Researcher: The target is a DUF2190 family protein from Pseudomonadota.

Target sequence: MSADTPRIYELGDLNQLTVAAGVTVYEGAFVFALKADGTAVVASPAISTHAFAGIAVQGATAGNKVTLKDRGKVQMPVTGASAASVGAIVYASADDTLTLTASTNVPVGTISRHVSSTTCIVEFRATAERDTAIA

Starting minibinder sequence: SESEAVFKFILQTNKNLIKQSEDLYKEKGEKGLEEIHKQMNAFFKMAKKLIKMANLTKKDRNEFLKINEEYKKKYPELYKGFDYEKYKKEIQ

The predicted pose of the binder on its target:
């Protein structure tokens, strides 16, 4: 850059996306943006076609906007987690299911703190991994 | 595999779309068809893009089309005036 370039900034951790055809989003769901068109979806996320977009703060139906908390900390069970798992990458395999197993799953954040059994505090953040190659 | 995950997503979304369309048709009858077809168009356009991005096999594309032929046969009222053949050709 060779000159000052003013930007339009937004404050906060909320975002909105339009819900895809055939999709219903429930409050508390992990929501993904489709790389193909940017619409919000919730079922069967795959890292090749989905980017984590946030957690739904309210329910929304197809064609309507869903409001998402795109960063923060949430208490969730994480499949495979233990007291030794702090700092491990957390993936979503469904709109309500978190795991330490990468596979085709979508990264959503990291374990910030272990609570008990598999329950952890997960620090989550929407990602820009829309161009990640599929192995 | 990635293609299996994407295919699973497409099939589940298709099923949800048909259920939602059936519910809307029960509520509004033919007056609901404009909205049903808007959602069907959006779904098939999305599905076509995902099929290309995930490089789904011809076997999977044919299975997707077979499932949709079965939906069209079972719920012909939802497809009245809808250009399904356009999408069938694009996905084959």
């Amino acid at each position: 850059m060779s000159a000052d370039t003013p930007r339009i900034y937004e404050l906060g951790d909320l975002n909105q996306l339009t819900v895809a055809a055939g999709v219903t989003v429930y409050e508390g769901a992990f929501v993904f943006a489709l790389k193909a068109d940017g619409t919000a979806v919730v079922a069967s996320p795959a890292i090749s076609t989905h980017a984590f977009a946030g957690i739904a703060v309210q329910g929304a139906t197809a064609g309507n906007k869903v409001t998402l908390k795109d960063r923060g900390k949430v208490q969730m069970p994480v499949t495979g987690a233990s007291a030794a798992s702090v700092g491990a990458i957390v993936y979503a395999s469904a709109d309500d299911t978190l795991t330490l197993t990468a596979s085709t799953n979508v990264p959503v954040g990291t374990i910030s703190r272990h609570v008990s059994s598999t329950t952890c505090i997960v620090e989550f953040r929407a990602t820009a991994e829309r161009d990640t190659a599929i192995a | 595999s990635e293609s299996e995950a994407v295919f699973k997503f497409i099939l589940q979304t298709n099923k949800n779309l048909i259920k939602q369309s059936e519910d809307l048709y029960k509520e509004k009858g033919e007056k609901g068809l404009e909205e049903i077809h808007k959602q069907m168009n959006a779904f098939f356009k999305m599905a076509k893009k995902l099929i290309k991005m995930a490089n789904l096999t011809k076997k999977d594309r044919n299975e997707f089309l077979k499932i949709n032929e079965e939906y069209k046969k079972k719920y012909p009222e939802l497809y009245k005036g809808f250009d399904y053949e356009k999408y069938k050709k694009e996905i084959q």

Modeller: All structures and outcomes here are computed predictions, untested by experiment.

Researcher: Does Phe9Leu, in the binder's first helix, make the association with the target less stable?

Modeller: Yes, the predicted association is less stable. Phe9 rests against the target's Leu34, Val41, Ala43 and His50, a largely nonpolar patch. Leucine is hydrophobic too, but smaller and without a flat ring, so it may cover the patch poorly. This candidate has no reliable placement on the target, and the starting design remains the baseline.

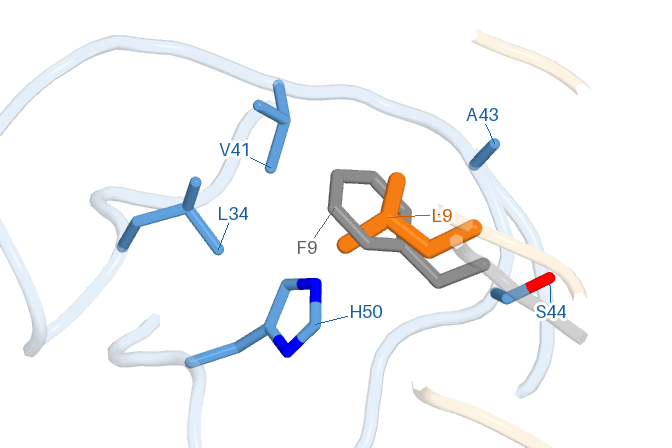
Phe9Leu is shown with the old side chain in gray, the new one in orange, and target residues Leu34, Val41, Ala43, Ser44 and His50 in blue. In every panel, a dashed line is a polar contact in that particular model; the text counts only contacts that most of the models share.

Researcher: Is Phe9Leu together with Gln20Tyr, farther along that helix, a gain, a loss or neutral for binding?

Modeller: A predicted loss, so neither is kept. In the baseline, Gln20 lies against the target's Gly22 and hydrogen-bonds to its Thr24. The candidate's position is uncertain, leaving tyrosine's contacts unknown. Since Phe9Leu is unfavorable alone, this says little about Gln20Tyr.

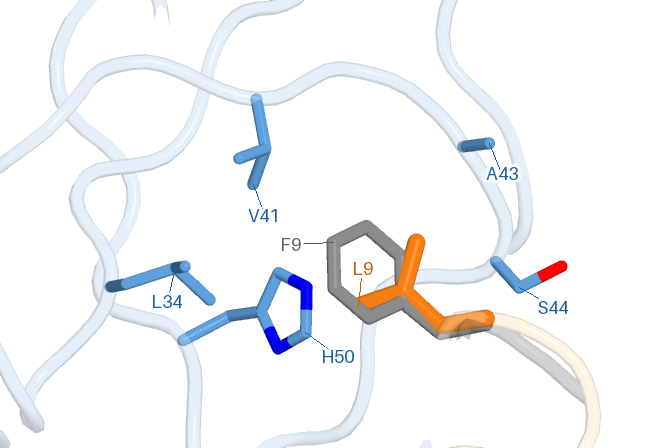
Phe9Leu is shown near target Leu34, Val41, Ala43 and His50, with the candidate laid onto the baseline's pose.

Researcher: Would Thr13Val in the first helix, with Ala42Asp in the second, tighten or loosen the grip?

Modeller: Tighten it, the prediction says. Thr13 touches the target's Gly22, while valine reaches its Val23 as well. Trading a hydroxyl for a methyl plausibly suits that nonpolar stretch of loop. Binder position 42 only grazes target Ala21 before and after, and the binder's Gln12 gains a hydrogen bond to target Ser44. Neither mutation can be credited alone, and both enter the baseline.

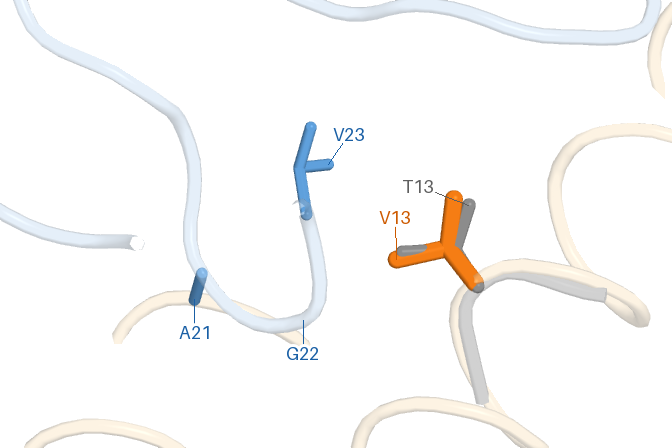
Thr13Val is shown beside target Ala21, Gly22 and Val23.

Researcher: Is Glu2Asp, at the start of the first helix, likely to harm binding?

Modeller: No, it is predicted to help, and it joins the baseline. Glu2 hydrogen-bonds to the side chain and backbone of target Ser48 and leans on target Thr104. Aspartate keeps only the bond to the serine side chain. A shorter acid with the same charge may cost less flexibility to hold in place, but the contacts alone don't explain the gain.

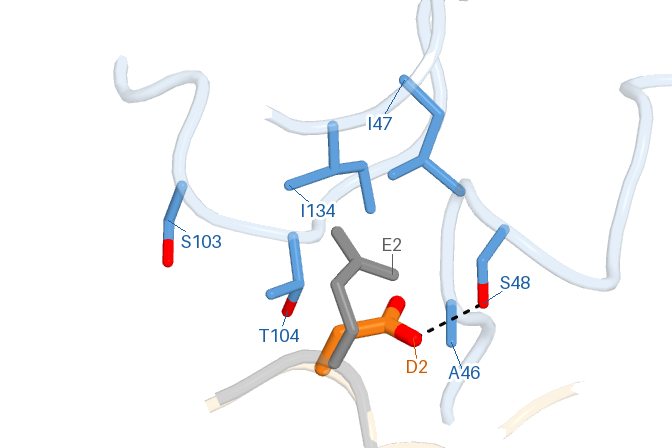
Glu2Asp is shown with target residues including Ala46, Ile47, Ser48 and Thr104.

Researcher: I need a binder at least as good as the baseline. Does Ser21Ala clear that bar?

Modeller: Yes, it roughly matches it in predicted binding. This first-helix position makes no lasting contact with the target as serine or alanine, so the hydroxyl seems to matter little. The baseline keeps Ser21.

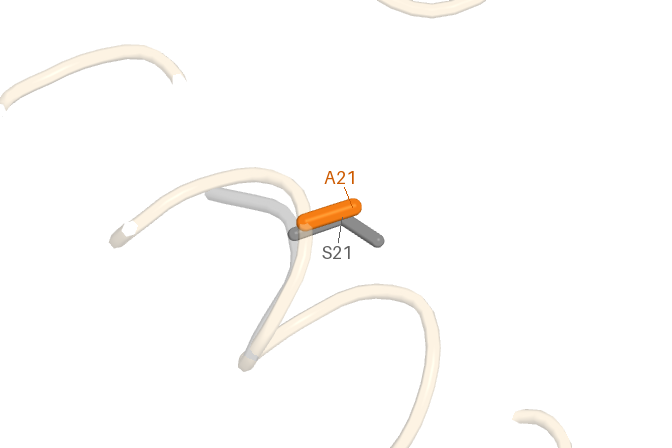
Ser21Ala is shown with no target residue close enough to draw.

Researcher: Would you expect Lys31Glu, in the second helix, to loosen the binder's hold?

Modeller: No, the modelled hold is essentially unchanged. The mutation reverses a charge, but neither side chain steadily engages the target, which probably explains the indifference. Lys31 stays.

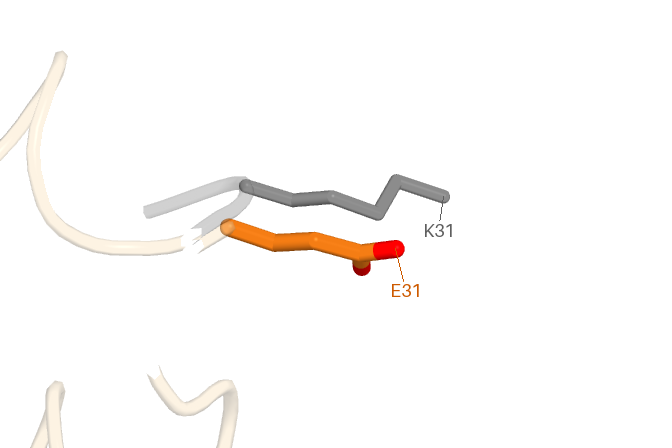
Lys31Glu is shown without any target residue in drawing range.

Researcher: Do Ser1Gln and Asp2Ser together make the association less stable?

Modeller: Yes, far less stable in the prediction, and both are dropped. Ser1, at the binder's tip, just brushes target Thr104, while Asp2 hydrogen-bonds to target Ser48. The candidate cannot be placed with confidence. Serine at position 2 is shorter and uncharged and may be a poor substitute for the carboxylate, though the larger glutamine could also be responsible.

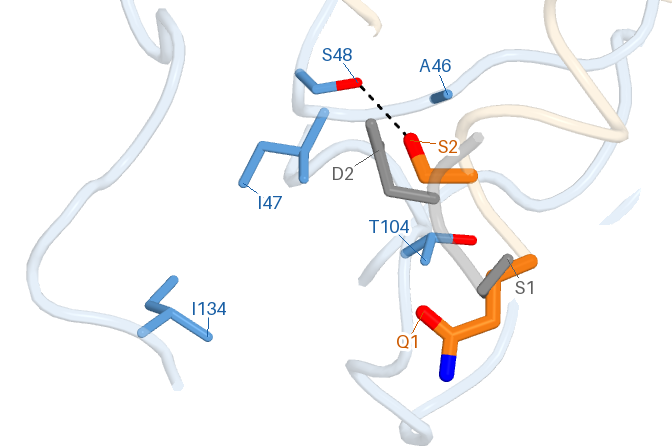
Ser1Gln and Asp2Ser are shown near target Ala46, Ile47, Ser48, Thr104 and Ile134.

Researcher: How would you label Gln20Val for binding: gain, loss or neutral?

Modeller: A predicted gain, and it is carried forward. Valine gives up glutamine's contact with target Gly22 and its hydrogen bond to target Thr24, which it merely skims. However, the binder's Asn16, one helical turn away, now hydrogen-bonds to Thr24 and the backbone of Gly22. The binder's Gln12 also gains a bond to the backbone of target Ser44. The smaller side chain may leave room for Asn16 to engage the loop.

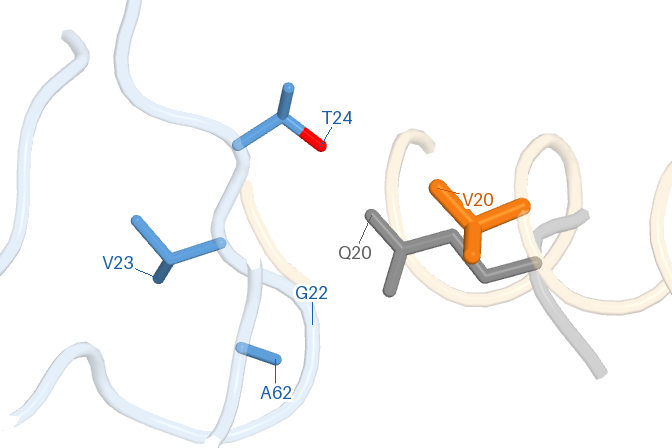
Gln20Val is shown beside target Gly22, Val23, Thr24 and Ala62.

Researcher: Would Phe9Tyr tighten or loosen the grip on the target?

Modeller: Loosen it greatly, by prediction. In this baseline, Phe9 nestles against target Leu34, Val41 and His50, whereas tyrosine yields no dependable binding arrangement. The ring is retained, so the added hydroxyl may lack room or a hydrogen-bond partner in that patch. Phe9 stays.

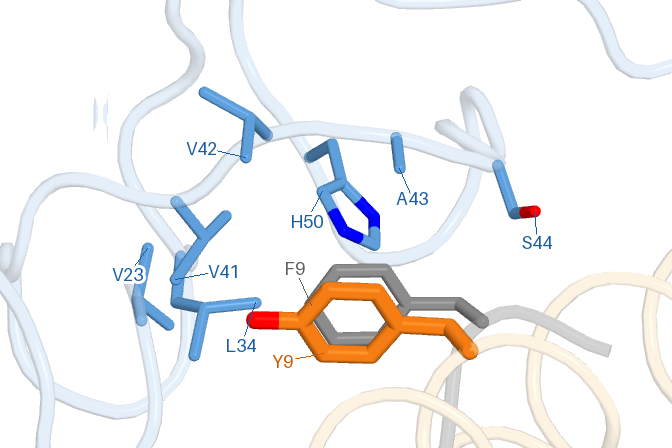
Phe9Tyr is shown among target residues including Leu34, Val41, Ala43 and His50.

Researcher: Are Gly32Ala and Gln39Glu, both in the second helix, likely to be harmful together?

Modeller: Yes, they are predicted to be very harmful, and the baseline stands. Binder position 32 has no persistent target contact either way. Gln39 hydrogen-bonds to the backbone of target Gly22, while glutamate rests against target Ala21 instead. The binder's Phe9 also picks up target Ala43. Glutamate cannot donate a hydrogen bond as the amide can, which could explain the loss, but an effect of Gly32Ala cannot be excluded.

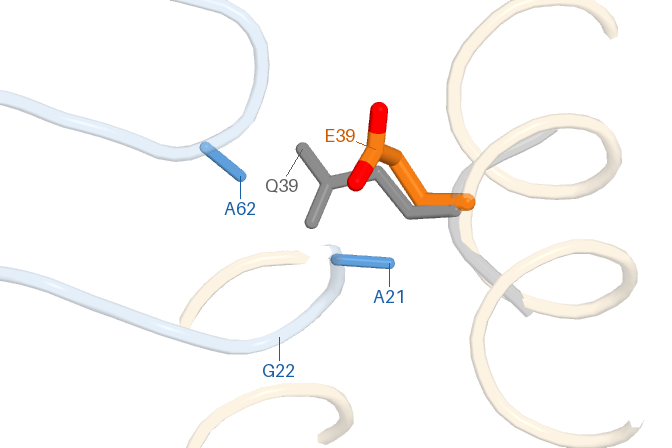
Gln39Glu is shown near target Ala21, Gly22 and Ala62.

Researcher: Is a candidate with Lys8His at least as good as the baseline?

Modeller: No, its predicted binding falls far short, so Lys8 remains. The lysine extends from the first helix to lie against target Ser44, and with histidine the binder's position becomes uncertain. A shorter, stiffer, mostly uncharged ring may not replace that flexible chain, although so modest a contact hardly explains the size of the loss.

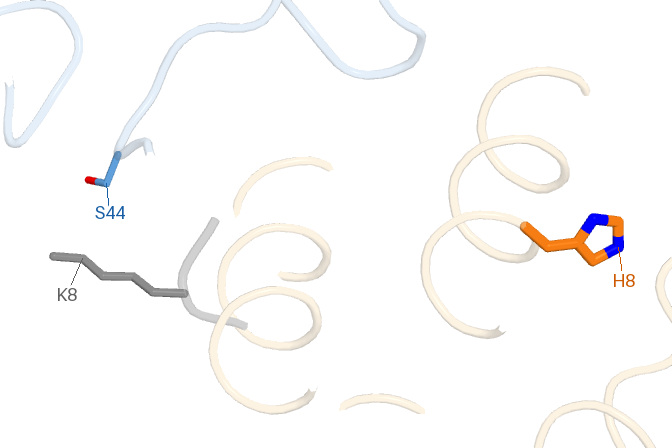
Lys8His is shown beside target Ser44, with the candidate laid onto the baseline's pose.

Researcher: Would you expect Asp42Ser to loosen the hold?

Modeller: Yes, the computed hold loosens, and Asp42 is retained. Both side chains only graze target Ala21, so the contacts offer no explanation. Aspartate is favored over serine here, but that doesn't establish how much it contributes relative to the original alanine.

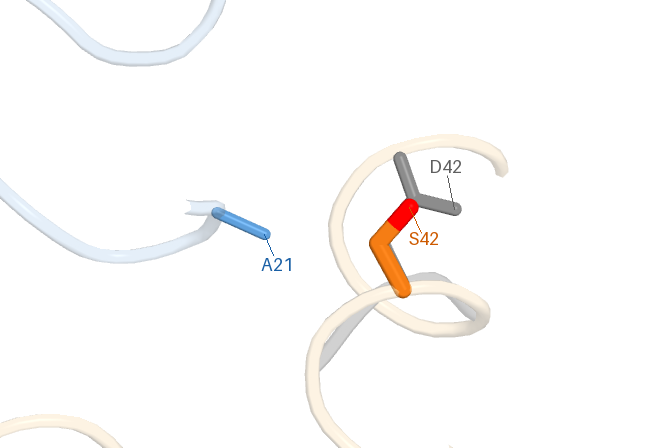
Asp42Ser is shown next to target Ala21.

Researcher: Does Ala5Gln in the first helix, with Leu50Met in the second, make the association less stable?

Modeller: Yes, much less stable as modelled, so neither is adopted. Ala5 sits against target Thr104. Glutamine instead meets the target's Ser44 and Ala46 and hydrogen-bonds to its Pro45 backbone. Methionine keeps leucine's contacts with target Leu34 and Thr49. Elsewhere, binder Asp2 and Met53 gain contacts with target Thr104 and Lys35, respectively.

However, binder Lys8 leaves target Ser44, and binder Gln12 loses both its contact with target Ala43 and its bond to the Ser44 backbone. The glutamine may crowd these neighbors off the loop, though its effect isn't separated from methionine's.

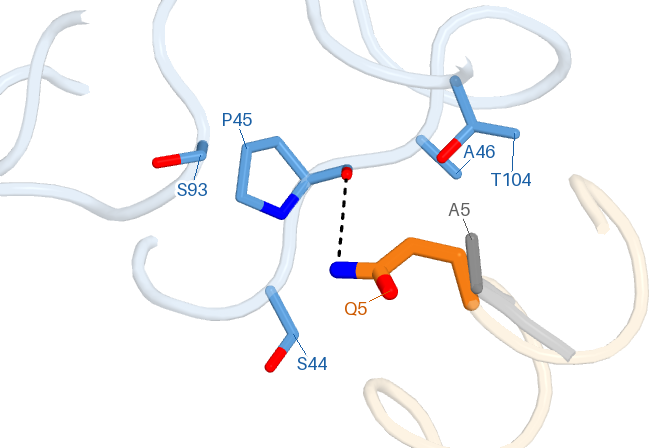
Ala5Gln is shown with target Ser44, Pro45, Ala46, Ser93 and Thr104.

Researcher: On the present baseline, is Lys31Glu a gain, a loss or neutral?

Modeller: Neutral for predicted binding, as before. With Val20 now in the binder, position 31 still forms no stable target contact with either charge. The baseline is unchanged.

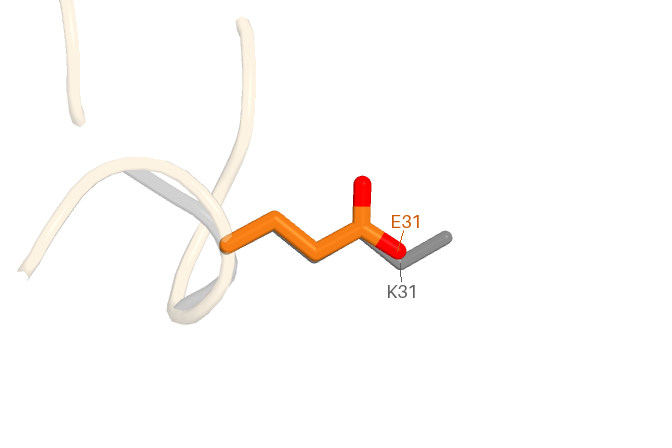
Lys31Glu is shown with no target residue near enough to include.

Researcher: Would Phe9Leu tighten or loosen the grip of this baseline?

Modeller: It is expected to loosen it sharply. Phenylalanine contacts target Leu34, Val41 and His50, while the leucine candidate again finds no trustworthy placement. The mutations accepted so far apparently don't make up for losing the ring, so Phe9 is kept.

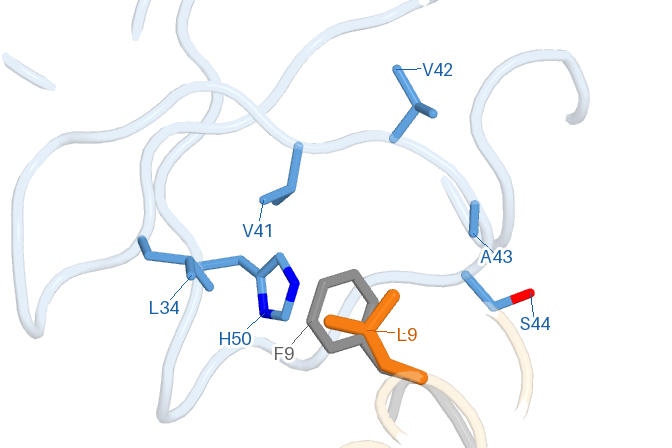
Phe9Leu is shown near target Leu34, Val41, Ala43 and His50, with the candidate superimposed on the baseline's pose.

Researcher: Is Phe9Thr likely to harm binding?

Modeller: Yes, severely, according to the prediction, and it is not kept. Threonine is small, partly polar and less comfortable in a helix, so it probably cannot cover the target's Leu34, Val41 and His50 as phenylalanine does. The binding arrangement is too uncertain to assign new contacts.

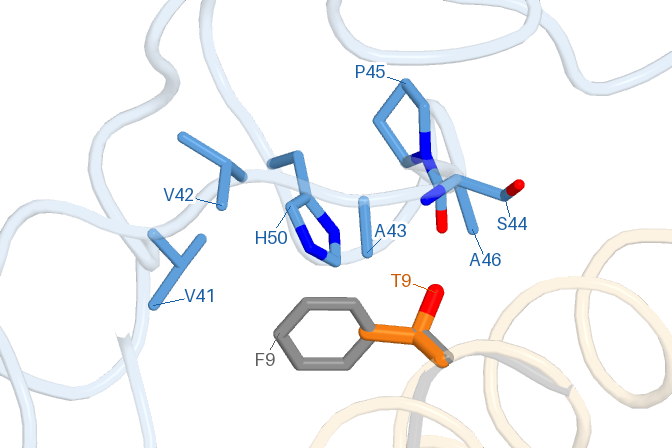
Phe9Thr is shown near target Val41, Ala43, Ser44 and His50, with the candidate laid onto the baseline's pose.

Researcher: Which design is best overall?

Modeller: The one carrying Glu2Asp, Thr13Val, Gln20Val and Ala42Asp. Its predicted binding is far better than the starting design's, and its interface is modelled with confidence.

Final sequence: SDSEAVFKFILQVNKNLIKVSEDLYKEKGEKGLEEIHKQMNDFFKMAKKLIKMANLTKKDRNEFLKINEEYKKKYPELYKGFDYEKYKKEIQ

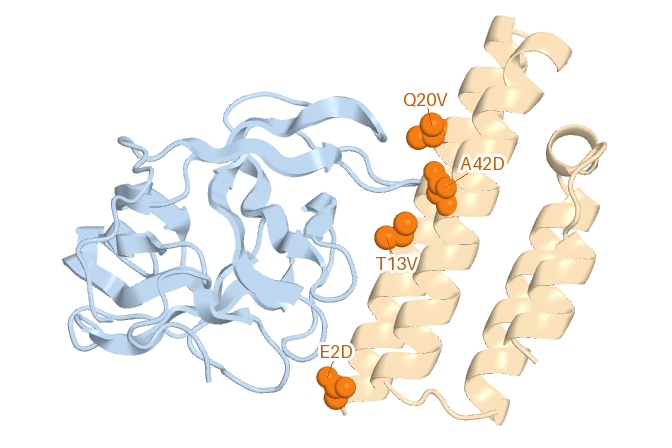
The whole final complex is shown with the target in pale blue, the binder in pale orange, and the side chains that differ from the start as orange spheres.

Researcher: What does this target want from a binder?

Modeller: The predictions favor phenylalanine at binder position 9, against the target's strand residues Leu34, Val41 and His50. Nonpolar contacts surround it. The binder's Val13 and Leu17 meet the target loop around Gly22, and its Val6, Met46, Leu50 and Met53 between them cover target Leu34, Ala36 and Thr49, although most of these positions are not varied.

The favored polar contacts run from binder Asp2 to target Ser48, from binder Lys8 and Gln12 to target Ser44, and from the binder's Asn16 and Gln39 amides to the target's Gly22 backbone, with Asn16 also reaching target Thr24. On the binder, valine is preferred to glutamine at 20 and aspartate to serine at 42, while the mutations at 21 and 31 make little difference.

The predictions argue against leucine, tyrosine or threonine at 9 and histidine at 8. On evidence from paired mutations only, they also discourage removing the acid at 2, enlarging Ala5 or turning Gln39 into an acid. They favor side chains that fit alongside their neighbors, even when a longer one would touch more of the target.